# Editing a minibinder for an Fe/B12 periplasmic-binding domain-containing protein

The target is an Fe/B12 periplasmic-binding domain-containing protein from Chloroflexota.

Target sequence: MIFKKPSKYNLIPALLIISLFIFACSDDEELIVEPAADEPAVDAVVEVVEEVVAPQVEQVVDPIAEVVEEVVEEVVAPQMIEITDALGKPMFFDTVPTSIAAISPSATELLYAAGGKAILRDRASLYPEEVLNLPDIGSSYEPSIEGILEANPDLVIIEALTQARFINSLSAAKLNVMAIKAENLDDIKTNIRNIGTVIGTSDIAEKSIADMETRLNEAKTNDAGSVLFLISDREQNLYAATSKSYTGLVGELAGLTNAADGLEESGPYPGFALMATESILIANPDFIVTITPAPEPAPRLSQSITRIPPFAGLNAIRNNAILEGDKDIFLQSPGPRIVDAVEALANHIAGIR

Starting binder: GKERQLYYNKKTQKYYLSDANGDNPVEVSARELPMEMLELVFYYGPSESSSEEEEIDAESNDVTILGASYDPETGTERWRFRFL

In silico complex, binder last:
Amino acid sequence: MIFKKPSKYNLIPALLIISLFIFACSDDEELIVEPAADEPAVDAVVEVVEEVVAPQVEQVVDPIAEVVEEVVEEVVAPQMIEITDALGKPMFFDTVPTSIAAISPSATELLYAAGGKAILRDRASLYPEEVLNLPDIGSSYEPSIEGILEANPDLVIIEALTQARFINSLSAAKLNVMAIKAENLDDIKTNIRNIGTVIGTSDIAEKSIADMETRLNEAKTNDAGSVLFLISDREQNLYAATSKSYTGLVGELAGLTNAADGLEESGPYPGFALMATESILIANPDFIVTITPAPEPAPRLSQSITRIPPFAGLNAIRNNAILEGDKDIFLQSPGPRIVDAVEALANHIAGIR
Amino acid sequence: GKERQLYYNKKTQKYYLSDANGDNPVEVSARELPMEMLELVFYYGPSESSSEEEEIDAESNDVTILGASYDPETGTERWRFRFL
């Protein structure tokens, strides 16, 4: 028997619960953040004893006091590295962190692209494959804070949108927390560069960025066409990626026009919009990329959409211009593998033309 | 891992997370939720023809669905999750 009997007591009148939710959210927002823990940082610049002033008391044999001043210890300026994280937090490093916990797929991939290595993984992080050998601290959404503390990393890297709620807990435990985000190509490059600066791998980070730029420029098409990225729900409604989505960014980087541009966001996926059959027919995209949430052997959406009778006249269907997009790189894991998604799309286009 | 409940109001398209018993619900943005969770919720949803909880055997690398139900009067889906 598949059904359980729960809903009656838990299926609140949504209106009442929704009101409570909204109110609670508003109240929880208080407090604070702040203390961007100013370092009263001793101003390394205040090394007044510095050479600057090492008044070259002319060895002239001036009074002994001048000789003493001439023996000014060379002041070692602390190595200060400054970056701003994805939440706008200024971060200062006087030493290079060596034990790093990246606790989301995006954070992990950005760390490794920057030339770093992690000491643990969240359960959702599967790439690069070498991370599978690392200690697992559980879900990226509900990580074991105790497991992170036990590992005692010098730096914790979090995803800004899904993991900001852990910043207070991690900071209260004296962990050094850097937020990243990957909403666009500039974010991805900035994160790789910032991480490389912090961990002392700037040469690797810049090489990774340059490689990404080269590959993206080579994959970009000169013959603009239109593309539609589609995902379905269980009721076979079709949702299209808009230019406000990570998935839609793949099309932009490929040099394509997004056929869903201008649609109002709706439905379950951030930056996607419900797109009715008639709207898809009017858009008549040159290319369709489908994303199927379910793992094999569930049917692929690329197969299902070719059987929808009104779609038989679509350019993308008549020309067999349909790509089943790997959800890992087109949807789930914002980060440096966006280049792989763009290349997959560009290669598919080249194979049609 | 920890159990929680997710509510999705299909009319307003808003999400709420509570603790395991449905207490202390808080509105959350879809952008604050793991993409793997959203995929499970919308691919493996409950039947709209019955308000009884359905056992749904679906999991990802990060979460497992334990059950789901739908309230047609409010248009609200309720999901029980375990974070792995």
């Amino acid at each position: 028997m598949i059904f359980k009997k729960p809903s009656k007591y838990n299926l609140i009148p949504a209106l009442l619960i929704i009101s409570l939710f909204i109110f609670a959210c508003s109240d929880d927002e208080e407090l604070i953040v702040e203390p961007a823990a100013d370092e009263p940082a001793v101003d390394a610049v205040v090394e007044v004893v510095e050479e600057v002033v090492a008044p070259q008391v002319e060895q002239v044999v001036d009074p002994i006091a001048e000789v003493v001043e001439e023996v000014v210890e060379e002041v070692v300026a602390p190595q200060m590295i400054e970056i701003t994280d994805a939440l706008g937090k200024p971060m200062f490093f006087d030493t290079v962190p060596t034990s790093i916990a990246a606790i989301s797929p995006s954070a992990t991939e950005l760390l490794y692209a920057a030339g770093g290595k992690a000491i643990l993984r969240d359960r959702a992080s599967l790439y690069p494959e070498e991370v599978l050998n690392l200690p697992d601290i559980g879900s990226s959404y509900e990580p074991s804070i105790e497991g992170i503390l036990e590992a005692n990393p010098d730096l914790v890297i979090i995803e800004a949108l899904t993991q900001a709620r852990f910043i207070n807990s991690l900071s209260a435990a004296k962990l050094n927390v850097m937020a990243i985000k990957a909403e666009n190509l500039d974010d991805i490059k900035t994160n790789i560069r910032n991480i490389g600066t912090v961990i002392g791998t700037s040469d690797i980070a810049e090489k990774s960025i340059a490689d990404m730029e080269t590959r993206l420029n080579e994959a970009k098409t000169n013959d603009a066409g239109s593309v539609l990225f589609l995902i379905s729900d269980r009721e076979q409604n079709l949702y299209a990626a808009t230019s406000k989505s990570y998935t839609g960014l793949v099309g932009e980087l490929a040099g394509l026009t997004n056929a869903a541009d201008g649609l109002e966001e709706s439905g379950p996926y951030p930056g996607f919009a419900l797109m009715a059959t008639e709207s898809i027919l009017i858009a008549n995209p040159d290319f369709i990329v489908t994303i199927t949430p379910a793992p094999e052997p569930a049917p692929r959406l690329s197969q299902s959409i070719t059987r929808i009778p009104p779609f038989a006249g679509l350019n993308a269907i008549r020309n067999n211009a349909i790509l089943e997009g790997d959800k890992d790189i087109f949807l789930q894991s914002p980060g440096p593998r966006i280049v792989d998604a763009v290349e997959a799309l560009a290669n598919h286009i080249a194979g049609i033309r | 891992g920890k159990e929680r409940q997710l509510y999705y109001n299909k009319k307003t398209q808003k999400y709420y997370l509570s603790d395991a018993n449905g207490d202390n619900p808080v509105e959350v943005s879809a952008r604050e939720l793991p993409m793997e969770m959203l995929e499970l919720v919308f691919y493996y949803g409950p039947s709209e023809s019955s308000s009884e909880e359905e056992e749904i055997d679906a999991e990802s690398n990060d979460v497992t669905i334990l059950g789901a139900s739908y309230d047609p009067e409010t248009g609200t889906e309720r999901w029980r999750f375990r974070f792995l």

Every structure and effect reported here rests on a computer prediction of the interface, not on measurement.

## Around the target's E265–P270 loop

Q: Binder loop residue A30 rests against target P270. Does A30->W strengthen, weaken or preserve binding?

A: It weakens it greatly, by this prediction. The tryptophan reaches target E265, P268, Y269 and P270, but the binder shifts, and its Q13 and Y15 lose their hydrogen bonds to this loop's backbone. The large ring probably displaces its neighbors. The starting sequence remains the working design.

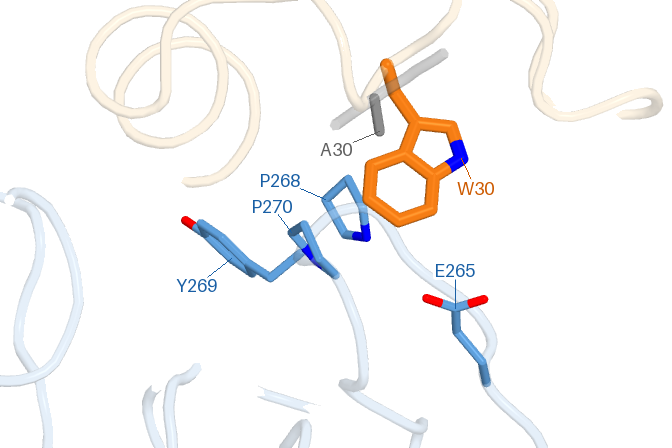
A30->W beside target E265 and P268–P270, with the old side chain gray, the new one orange and target residues blue. Throughout, dashed lines are the polar contacts of just the one model drawn; the description keeps to bonds found in a majority of the models.

Q: Binder Y8, in strand 1, grazes target G267 and P268. Should Y8->R go into affinity maturation?

A: It is optional, since predicted binding seems unaffected, and it is not kept. The arginine sits near the like charge of target R234, while binder K10 moves away from that residue and binder Q13 loses its contacts. Trading one repulsion for another may explain the even result.

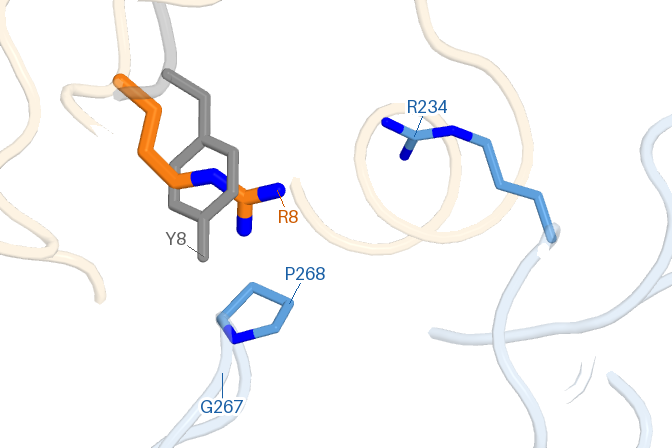
Y8->R with target R234, G267 and P268.

Q: Binder L38, in helix 1, lies against target Y269 and P270. Does the L38->M design hold on more tightly?

A: Seemingly not; its predicted grip loosens sharply. Methionine only brushes target P268 and Y269, and binder Q13, Y15 and A30 all lose contacts with that loop. Leucine's branched shape likely fills this spot better than a flexible, unbranched chain, and L38 stays.

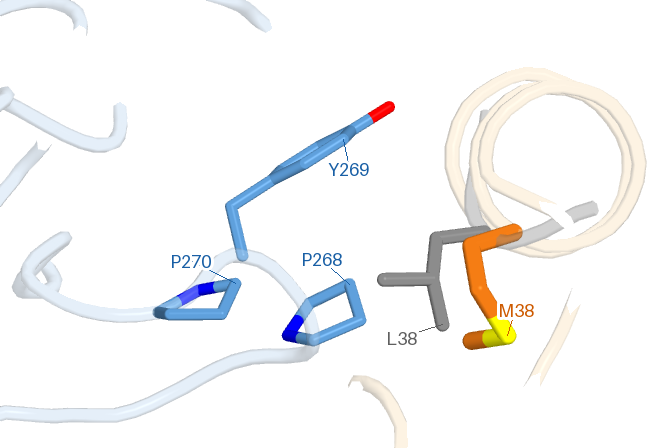
L38->M with target P268, Y269 and P270.

Q: If we introduce A30->V, at the binder alanine that touches target P270, should we expect improvement?

A: No, expect a steep decline. Valine makes only glancing contact with target P268, the packing against P270 is gone, and binder Q13 and Y15 again lose their hydrogen bonds. Even a modest branched side chain seems to fit poorly here.

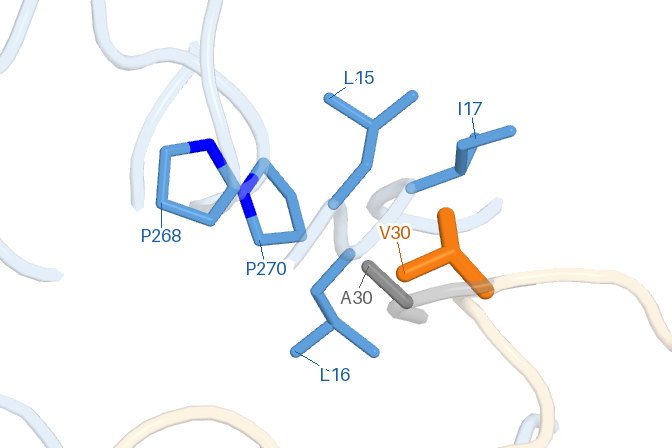
A30->V with target residues including P268 and P270.

## The binder's loops

Q: Binder loop residue E54 leans on F3, near the target's N-terminus. After E54->L, does the binder attach better?

A: No, it is predicted to attach about as before, and E54 stays. Leucine finds no lasting partner, and a few other contacts lapse, including the salt bridge from binder K10 to target E235. The contact with target F3 probably contributes little.

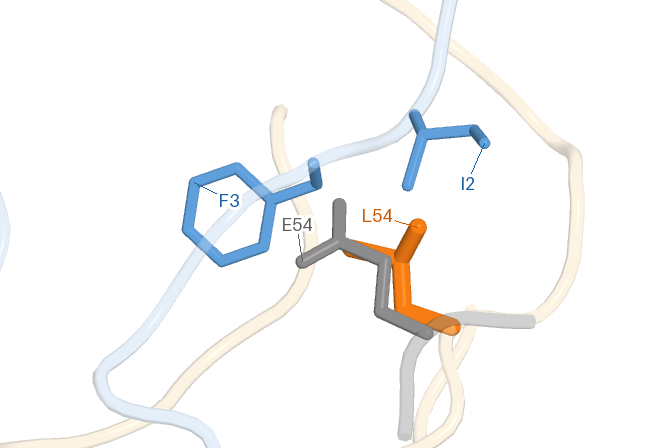
E54->L with target I2 and F3.

Q: The working design still has A30 against target P270. How would you describe the impact of A30->Y on binding?

A: Negative, according to the prediction. Tyrosine hydrogen-bonds to target E265 and lies along P268, Y269 and P270, yet binder Y15 loses its bond to the target's P268 backbone. All three larger replacements break that bond, suggesting that alanine's small size lets this surface seat properly.

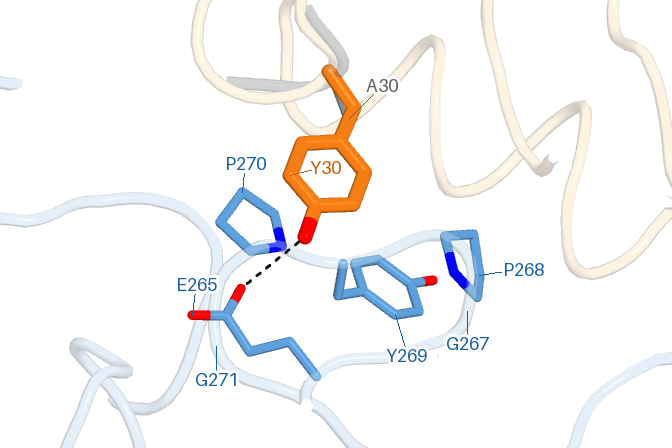
A30->Y with target E265 and G267–G271, the old binder overlaid on the new pose.

Q: Binder loop residue E52 skims target K4, K5, P6 and S7. What is your best estimate for E52->P: stronger, weaker or preserved binding?

A: Preserved, by this computed estimate, and the edit is left out. Proline has no persistent target contact, and binder K10 loses its salt bridge to target E235. As with E54, the position appears peripheral.

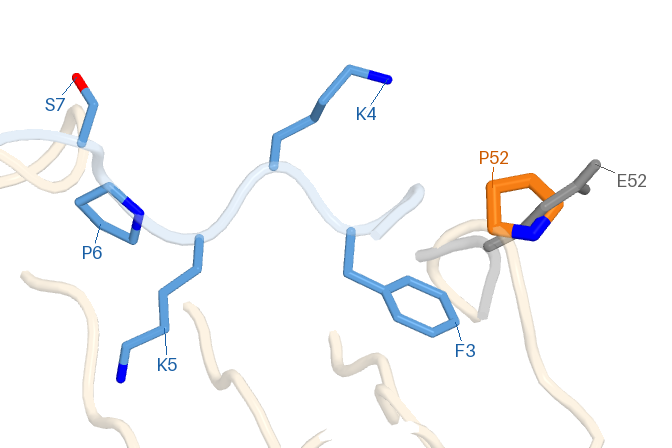
E52->P with target F3 through S7.

Q: Binder loop residue R31 forms a salt bridge with target E265 and rests on P270. Does R31->F belong in an affinity-maturation round?

A: No; it is predicted to undermine binding badly. Phenylalanine meets target L161 and P270 but cannot pair with the charge of E265, and binder Q13, Y15 and A30 lose contacts. Hydrophobic packing apparently cannot replace the salt bridge.

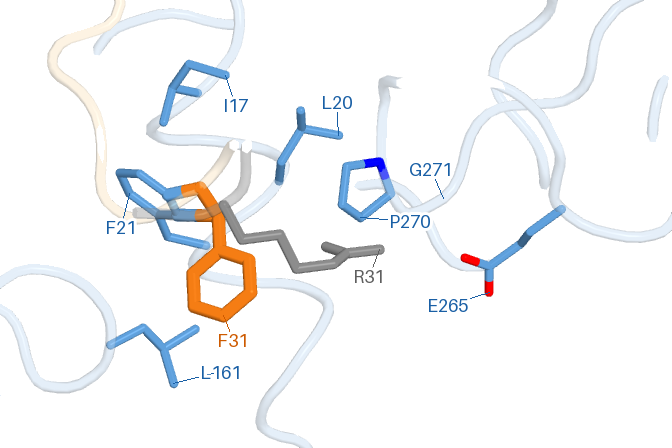
R31->F with target residues including L161, E265 and P270.

Q: Does R31->Q, at that same binder arginine beside target E265 and P270, give a tighter hold?

A: Seemingly not; the modelled grip loosens, though less than with phenylalanine. Glutamine keeps the contact with target P270 but loses the salt bridge. Both neutral replacements do worse, so the positive charge likely matters, and R31 stays.

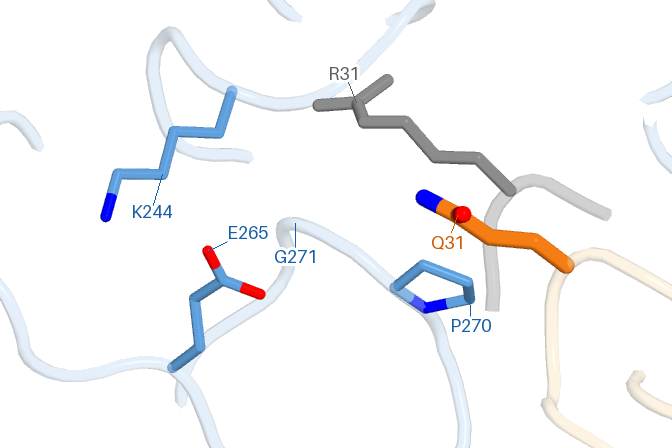
R31->Q with target K244, E265, P270 and G271.

Q: Binder loop residue P25 has no consistent contact with the target. Should we expect P25->F to improve the binder?

A: No, expect a decline, so proline stays. Phenylalanine only just reaches target K5. Elsewhere, binder L33 leaves target Y141, and binder N61 trades target L126 for A124. These contacts do not clearly explain the loss.

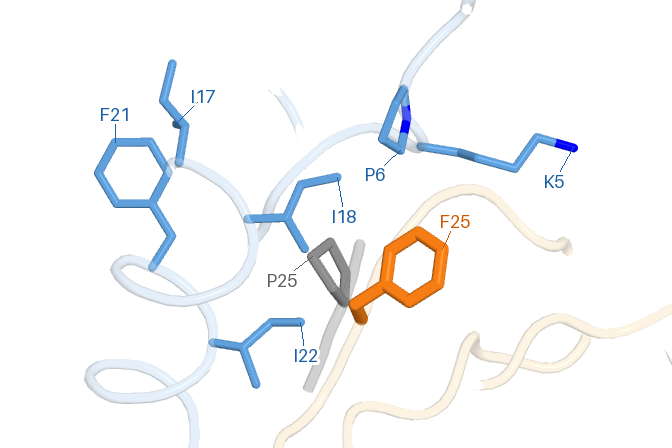
P25->F with target residues including K5 and P6.

## Helix 1 and the surroundings of target Y141

Q: Binder M35, in helix 1, nestles against target Y269, L331 and Q332. Does the binder attach better after M35->H?

A: Yes, it is predicted to attach better, and H35 enters the working design. Histidine still contacts target Y269 and Q332 and adds hydrogen bonds to Y269 and the L331 backbone. A ring with polar nitrogens plausibly suits this partly polar site, even though binder E39 loses its salt bridge to target K327 and its contact with L331.

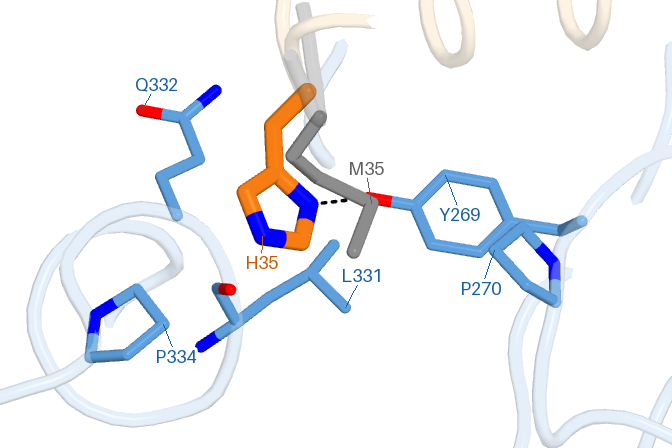
M35->H with target Y269, P270, L331, Q332 and P334.

Q: Binder L17, in strand 2, sits against target Y141. What impact does L17->M have on binding?

A: Positive, according to the prediction, and M17 joins H35 in the working design. Methionine keeps the contact with target Y141. Binder R4 now packs against target E142, and binder E39 regains its salt bridge to target K327, while binder H35 loses its bond to target L331. The flexible chain may let the whole binder settle more favorably.

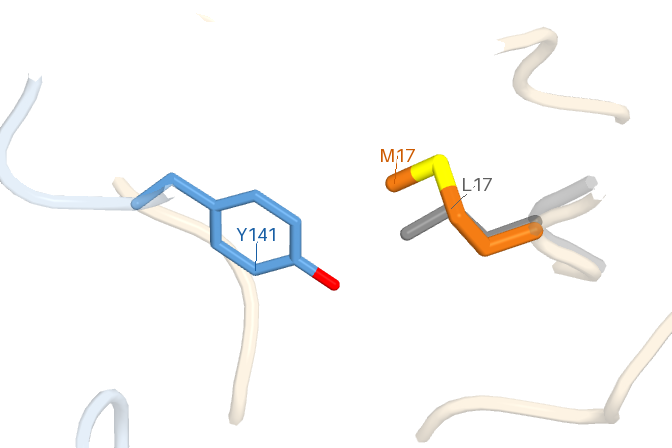
L17->M with target Y141.

Q: Binder P25 has shown no regular target partner. Does P25->I strengthen, weaken or preserve binding?

A: It preserves it, by this prediction, and is not carried forward. Isoleucine lightly touches target N10 and P13, with other contacts intact. Proline itself thus seems dispensable; phenylalanine's bulk may have been the trouble, though that edit was made on an earlier working design.

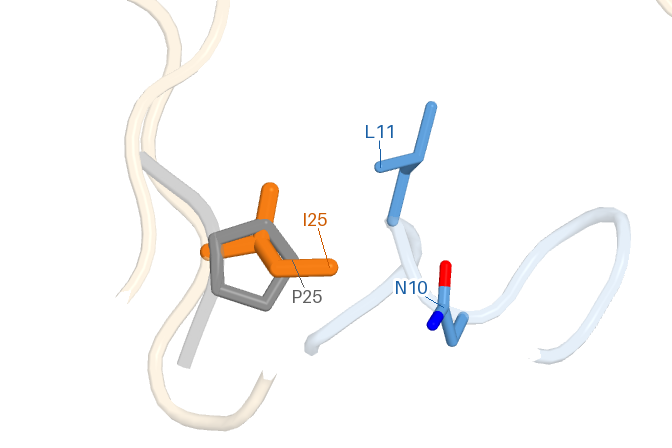
P25->I with target N10 and L11.

Q: Binder loop residue E32 makes faint contact with target Y141, L161 and T162. Should E32->I go into affinity maturation?

A: No; it seems to undermine predicted binding severely. The binder can no longer be placed reliably on the target, so its new contacts are unknown. The glutamate's light contacts do not explain so large an effect, and E32 stays.

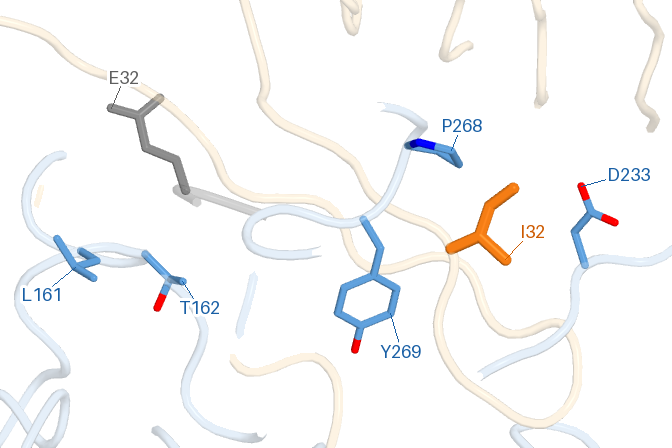
E32->I overlaid on the earlier design's pose, with target L161, T162, D233, P268 and Y269.

Q: Binder F83, in strand 4, presses against target S139, Y141 and E142. Does the F83->Y design hold the target more tightly?

A: Seemingly not; its computed grip is far looser, so F83 stays. Tyrosine touches the same three residues, but binder M17 and L33 both lose target Y141, and binder R4 no longer packs against target E142. Making room for the hydroxyl probably disturbs the cluster around target Y141.

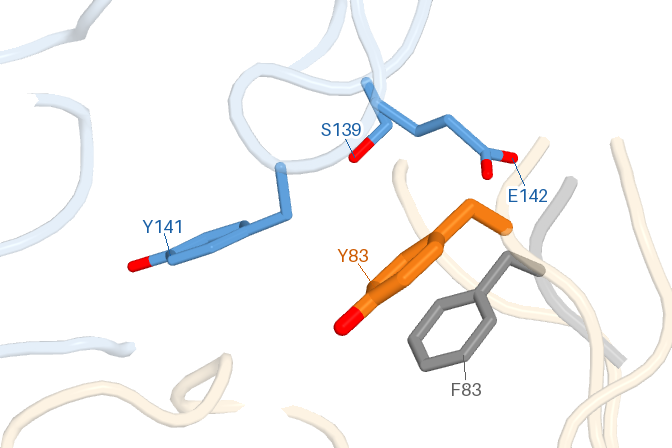
F83->Y with target S139, Y141 and E142.

Q: Binder F42, in helix 1, fits among target I231, S232, D233, Y239, P268 and Y269. If we introduce F42->I, should we expect improvement?

A: No, expect no meaningful change, and F42 stays. Isoleucine retains target I231, Y239, P268 and Y269. Binder H35 stops packing against target Y269, but binder Y43 gains a backbone hydrogen bond, and E54 a salt bridge, to target R234. A smaller hydrophobic residue seems adequate, perhaps helped by these gains.

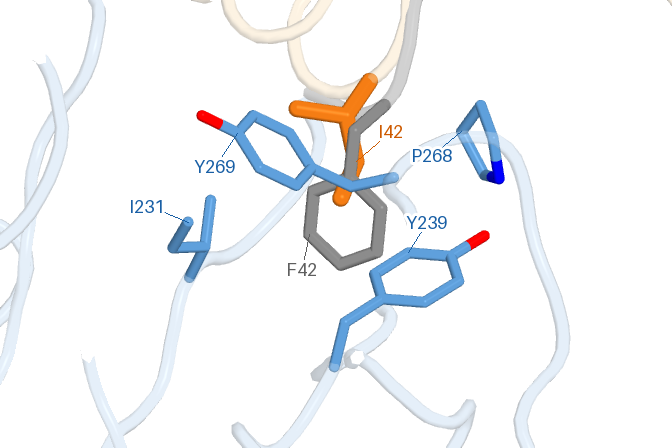
F42->I with target I231, Y239, P268 and Y269, the old binder overlaid on the new pose.

## The whole interface

The best design by prediction carries M35->H and L17->M: GKERQLYYNKKTQKYYMSDANGDNPVEVSARELPHEMLELVFYYGPSESSSEEEEIDAESNDVTILGASYDPETGTERWRFRFL

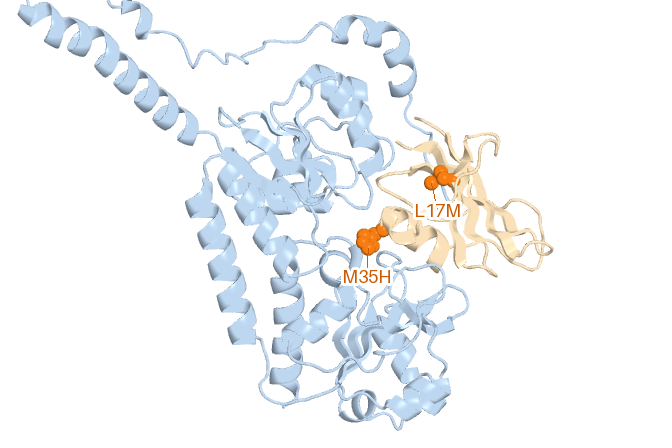
The final complex, with the target pale blue, the binder pale orange and the edited side chains M17 and H35 as orange spheres.

Along the target's E265–P270 loop, the predictions favor a small alanine at binder position 30, a positively charged arginine at 31 and leucine at 38, with binder Q13 and Y15 bonding to the loop's backbone. Beside target Y269 and Q332, they prefer histidine at binder position 35, which can both pack and hydrogen-bond. Binder position 42 accepts either hydrophobic residue, phenylalanine or isoleucine.

Around target Y141, they favor a nonpolar cluster, with binder M17 and F83 alongside L33 and P34. Edits at binder positions 25, 52 and 54, near the target's N-terminal stretch, bring no predicted gain.

The predictions argue against enlarging binder A30, neutralizing R31, swapping L38 for methionine, replacing E32 with isoleucine or adding a hydroxyl to F83. They favor side chains that fit while leaving the neighboring contacts with target P268 and Y141 in place.